Designing a nanobody against a NifU C-terminal domain

The target is a NifU C-terminal domain-containing protein from Campylobacterales, a family associated with iron-sulfur cluster assembly.

Target sequence: MSETTTEKVDFDNMSVIQKINAVDKIIDEKIREFLHADGGDLDFIDLKETNGLTDIYISYVGACGSCASSGGTLTSIQRILNGQLETDNIRVYAV

Starting nanobody: QVQLVESGGGLVQPGRSLRLSCAASGYISRMSVMAWYRQAPGKQRELVASISSRGETEYADSVKGRFTISRDNGKNTVYLQMNSLKPEDTAVYYCNVYGRDYWGQGTQVTVSS

The site on the target spans Ser15, a helical stretch from Val16 to Arg32, and a strand from Asp43 to Leu47. Numbering is sequential along each chain, with no antibody scheme. All structures and outcomes here are computed predictions rather than measurements.

What does Tyr98Ala do in the nanobody's CDR3? The tyrosine rests against target Asn21. The variant ranks far higher and becomes the best design so far. Alanine only grazes Asn21, which suggests that the ring crowds the helix.

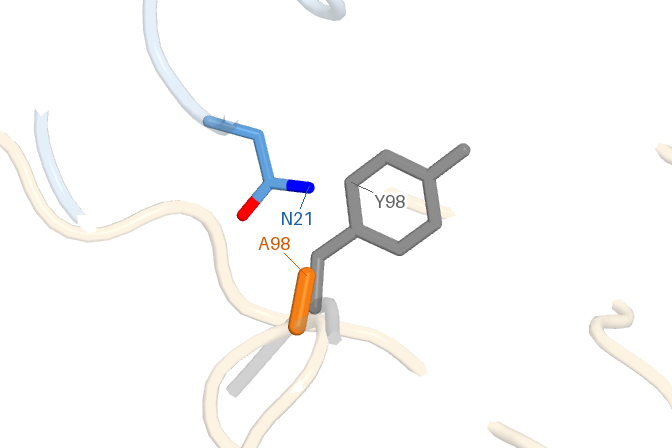
Tyr98Ala near target Asn21, with the old side chain gray, the new one orange and target residues blue. The close-ups each come from a single predicted structure, whose polar contacts are dashed; a bond that most other predictions lack is treated as absent in the text.

How does Met31Phe+Glu58Thr fare? Met31 in CDR1 lies against target Ile20, Phe44, Ile45 and Asp46, while Glu58 in CDR2 hydrogen-bonds to target Ser15 and contacts Ile17. The pair ranks far lower, and no reliable pose emerges. A rigid ring may not fit where methionine does, or threonine may fall short of Ser15.

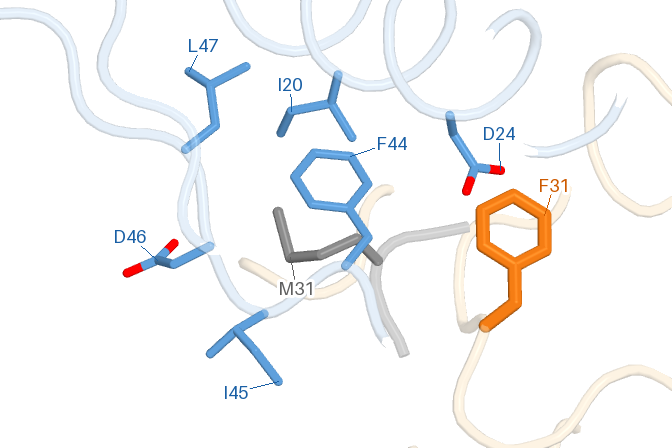
Met31Phe overlaid on the earlier pose, by target Ile20 and Phe44 through Leu47.

What about Tyr27Phe in CDR1? The tyrosine, initially hydrogen-bonded to target Arg32, now bonds to Asp43. The substitution is computed to be unfavorable. Phenylalanine lies against target Asp41 and Asp43 with no hydroxyl to offer them, a likely cost in this arrangement.

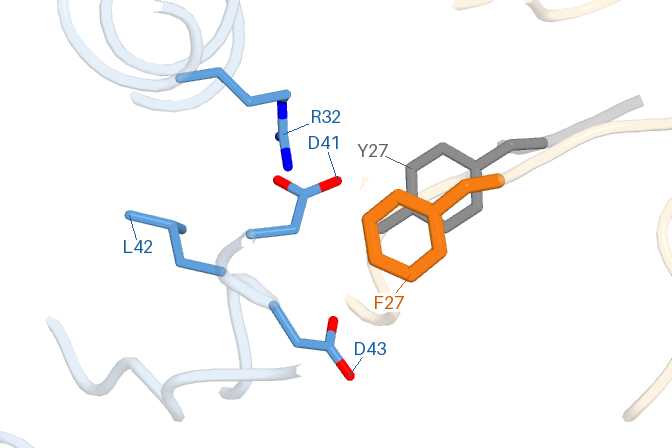
Tyr27Phe among target Arg32, Asp41, Leu42 and Asp43.

Where does Ser29Lys+Val33Thr lead? In CDR1, Ser29 hydrogen-bonds to target Asp24, and Val33 sits against target Ile17, Ile20 and Asn21. This step ranks far worse and leaves the binder's placement uncertain. Lysine may be too long, or threonine too polar beside the isoleucines.

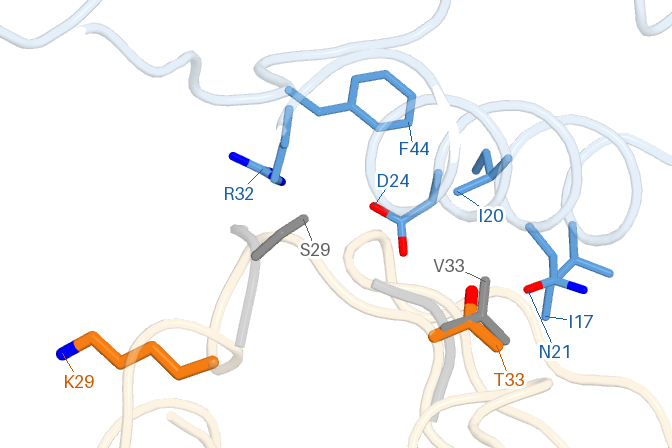
Ser29Lys+Val33Thr overlaid on the earlier pose, near target Ile17, Ile20, Asn21 and Asp24.

What comes of Tyr27Phe+Ser32Ala+Gly99Asp? Tyr27 bonds to target Asp43, Ser32 in CDR1 bonds to Asp24, and Gly99 in CDR3 brushes Lys25. The combination ranks higher and is carried forward. Phe27 now lies against target Arg32, Ala32 only skims Asp24, and binder Arg30 leaves Ile45. Asp99 hydrogen-bonds to target Asn21, rests on Lys25 and makes a backbone hydrogen bond to it. Those additions may outweigh the lost bonds, though no substitution can be credited separately.

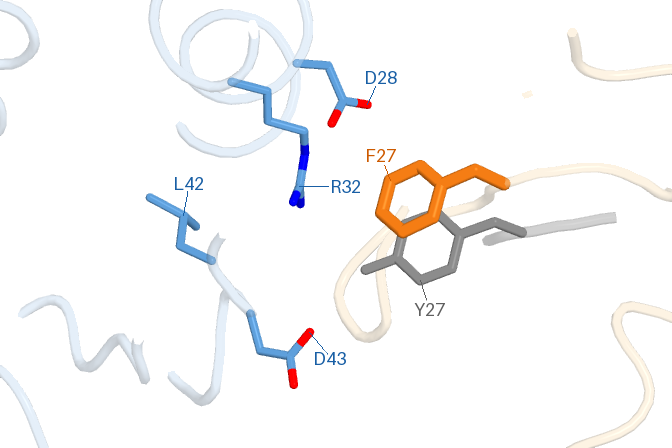
Tyr27Phe with target Asp28, Arg32, Leu42 and Asp43.

What is the effect of Ile51Val+Asp99Gln? Ile51 in CDR2 is at the fringe of target Ile17, and Asp99 bonds to Asn21 and Lys25. The design ranks lower. Val51 remains peripheral, while Gln99 touches Asn21 without either hydrogen bond. Binder Ser50 gains contact with Ile17, and Arg100 loses Lys25. The missing bonds are the likeliest cause.

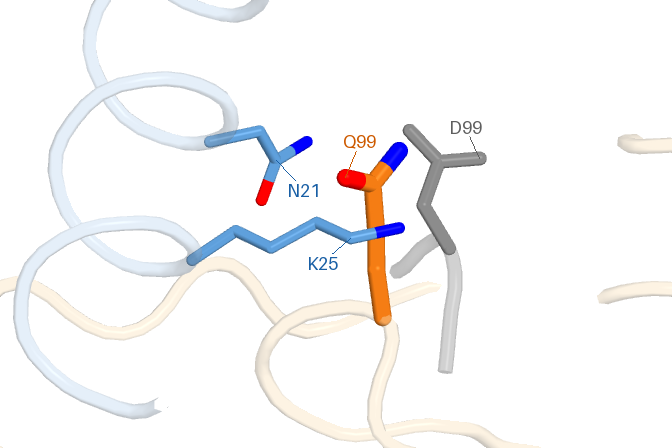
Asp99Gln beside target Asn21 and Lys25.

How does Ala32Lys+Val97Lys compare? Binder Ala32 and Val97, the latter in CDR3, both make only glancing contact with target Asp24. The result is computed to be strongly unfavorable. Lys32 reaches target Ile20, Asp24 and Phe44, bonding to the Phe44 backbone, and Lys97 forms salt bridges with Asp24 and Asp28. However, binder Phe27 loses Arg32, Ser29 its bond to Asp24, and Met31 its contact with Ile20. The lysines seem to gain their contacts by displacing CDR1.

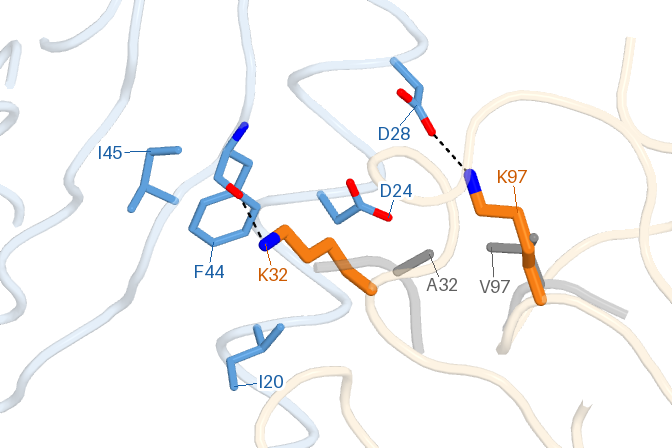
Ala32Lys+Val97Lys with target Ile20, Asp24, Asp28, Phe44 and Ile45.

What follows from Phe27Leu+Ser50Leu+Arg54Lys? Phe27 rests on target Arg32. In CDR2, Ser50 grazes Ile17, while Arg54 forms a salt bridge with target Asp46 and bonds to the Leu47 backbone. The variant ranks far lower. The binder shifts, and none of the new side chains holds a consistent contact. Lysine keeps the charge but lacks arginine's branched hydrogen-bonding head, which may matter, as may the lost ring.

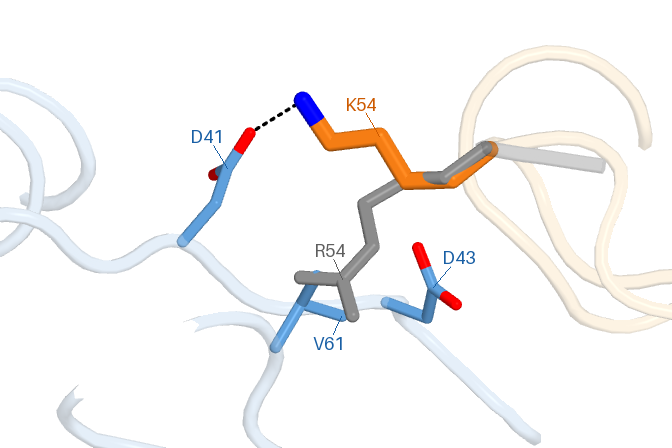
Arg54Lys with the old binder overlaid on the new pose, near target Asp41, Asp43 and Val61.

What happens with Met31Asn+Glu56Leu+Asp99His? Met31 spans target Ile20 and the strand, Glu56 in CDR2 leans on Val16, and Asp99 bonds to Asn21 and Lys25. This step ranks much worse, with no dependable pose. Asparagine plausibly suits the largely hydrophobic patch poorly, but the other substitutions could contribute.

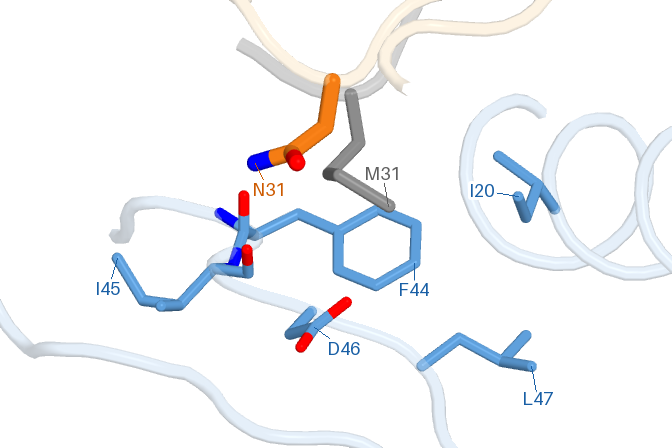
Met31Asn overlaid on the earlier pose, by target Ile20 and Phe44 through Leu47.

And Ser29Asn+Val33Met+Asp99Trp? Ser29 bonds to target Asp24, Val33 covers Ile17, Ile20 and Asn21, and Asp99 engages Asn21 and Lys25. The design ranks far lower and cannot be placed with confidence. Each replacement is larger, so crowding against the helix is a reasonable guess.

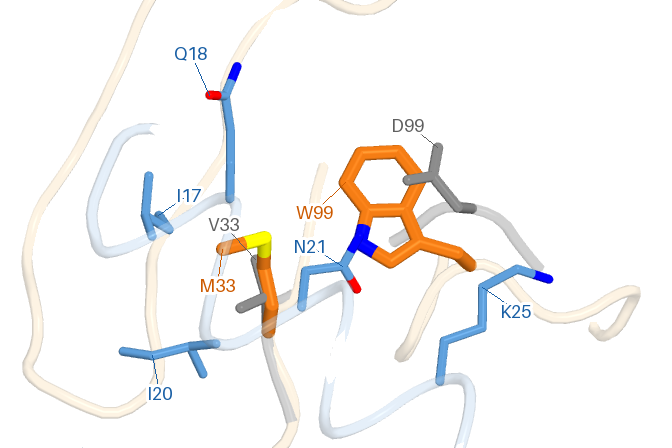
Val33Met and Asp99Trp overlaid on the earlier pose, along target Ile17, Ile20, Asn21 and Lys25.

What does Ser50Thr do? The serine lies just within reach of target Ile17. The substitution is computed to be unfavorable. Threonine touches Ile17 just as lightly, so the contacts offer no explanation.

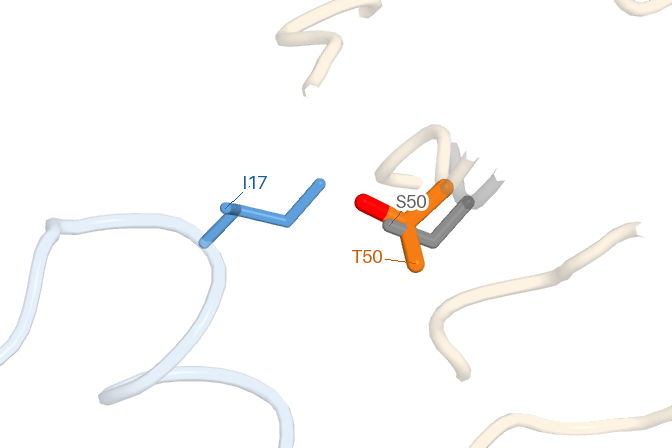
Ser50Thr beside target Ile17.

How does Ser52Thr+Ala98Tyr turn out? Ser52 in CDR2 sits against target Ile17, and Ala98 grazes Asn21. The pair ranks far worse. Thr52 reaches Ile20 as well as Ile17, Tyr98 returns to Asn21, and binder Asp99 gains a salt bridge with Lys25. Given the first step, the restored tyrosine is the likelier cause, despite the added contacts.

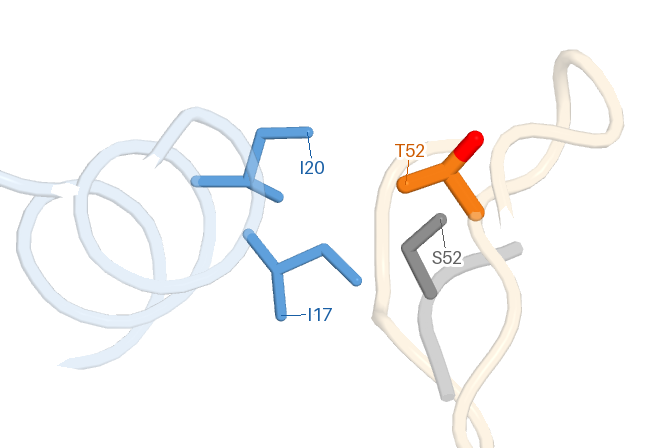
Ser52Thr with target Ile17 and Ile20.

Where does Arg30Asn+Ser50Leu land? Arg30 in CDR1 now forms a salt bridge with target Asp43, and Ser50 skirts Ile17. The variant ranks better and becomes the best design so far. Asn30 hydrogen-bonds to the backbone of target Phe44, while Leu50 stays at the edge of Ile17. A short amide may suit the strand better than a long, mobile arginine, though leucine's share is unknown.

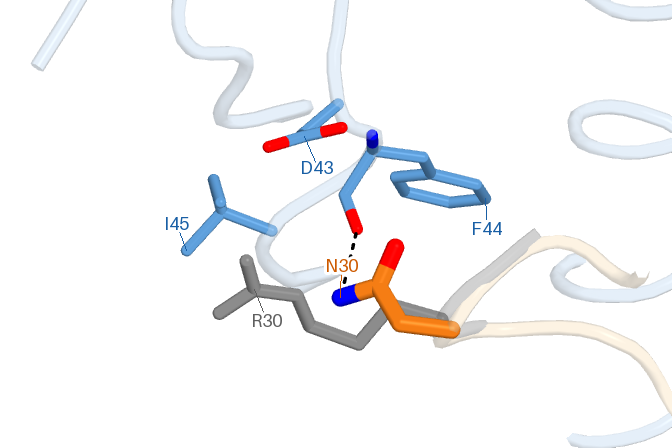
Arg30Asn beside target Asp43, Phe44 and Ile45.

What about Phe27Glu+Asn30Val+Glu58Ser? Phe27 rests on target Arg32, Asn30 bonds to the Phe44 backbone, and Glu58 meets Ser15 and Ile17. The combination is computed to be strongly unfavorable, and its pose is unresolved. The ring is gone, valine's side chain cannot hydrogen-bond, and serine has little reach, any of which might be responsible.

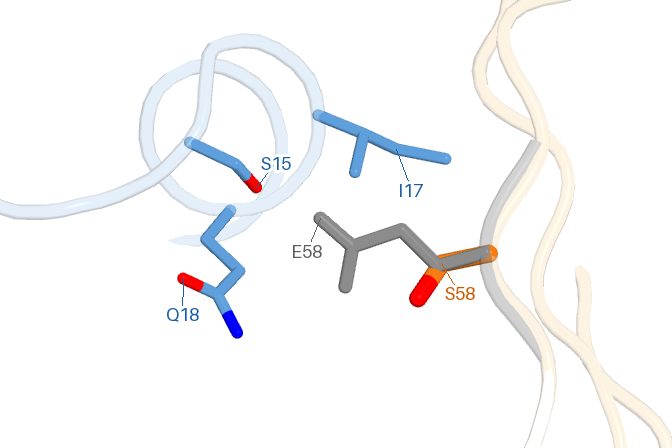
Glu58Ser overlaid on the earlier pose, near target Ser15, Ile17 and Gln18.

What comes of Ser52Leu+Asp99Gln? Ser52 contacts target Ile17, and Asp99 bonds to Asn21 and Lys25. The design ranks far lower, with no trustworthy placement. Glutamine lacked those bonds earlier, and leucine may additionally crowd Ile17.

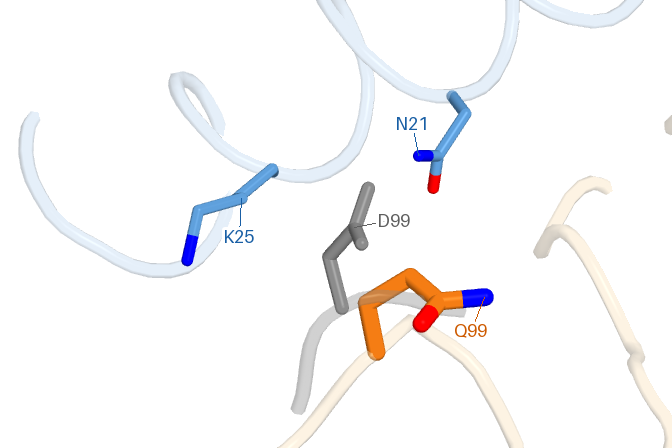
Asp99Gln overlaid on the earlier pose, beside target Asn21 and Lys25.

How does Asn30Gln+Val33Thr+Ser52Asp fare? Asn30 bonds to the target's Phe44 backbone, Val33 lies on Ile17, Ile20 and Asn21, and Ser52 adjoins Ile17. It ranks much worse, and no convincing pose forms. A hydroxyl and a charge beside the isoleucines may be costly, and glutamine may overshoot the strand.

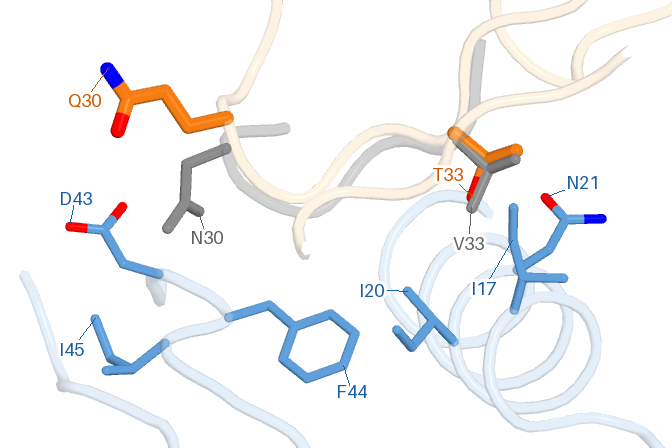
Asn30Gln and Val33Thr overlaid on the earlier pose, near target Ile17, Ile20, Asn21 and Phe44.

The best design overall carries Tyr27Phe+Arg30Asn+Ser32Ala+Ser50Leu+Tyr98Ala+Gly99Asp. It ranks far higher than the start, and its interface is predicted with confidence.

Final nanobody: QVQLVESGGGLVQPGRSLRLSCAASGFISNMAVMAWYRQAPGKQRELVALISSRGETEYADSVKGRFTISRDNGKNTVYLQMNSLKPEDTAVYYCNVADRDYWGQGTQVTVSS

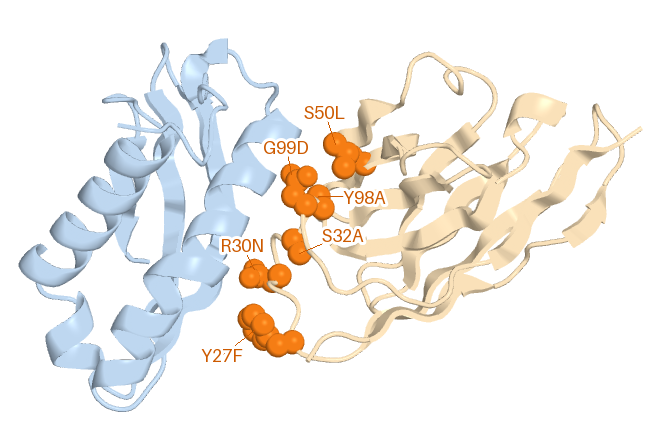
The final complex, with the target pale blue, the binder pale orange and side chains that differ from the start as orange spheres.

What does this target want from a binder? The predictions favor close-fitting hydrophobic side chains at the center: binder Met31 between target Ile20 and the strand, and Val33 over Ile17 and Ile20, with small Ser52 alongside. Around them, they favor polar groups of the right length: binder Ser29 for target Asp24, Asn30 for the Phe44 backbone, Glu58 for Ser15, and Asp99 for Asn21 and Lys25. Binder Arg54 pairs with target Asp46, and Arg100 with Asp24 and Asp28, while Phe27 rests on Arg32 and Glu56 on Val16 and Ile17.

The clearest preference is for alanine over tyrosine at binder position 98. Most others are less certain, because substitutions came in groups and Arg100 was never varied. The predictions argue against bulkier or more polar residues at the center, replacing Asp99, and adding paired lysines at binder positions 32 and 97, whose salt bridges and other new contacts come with losses elsewhere.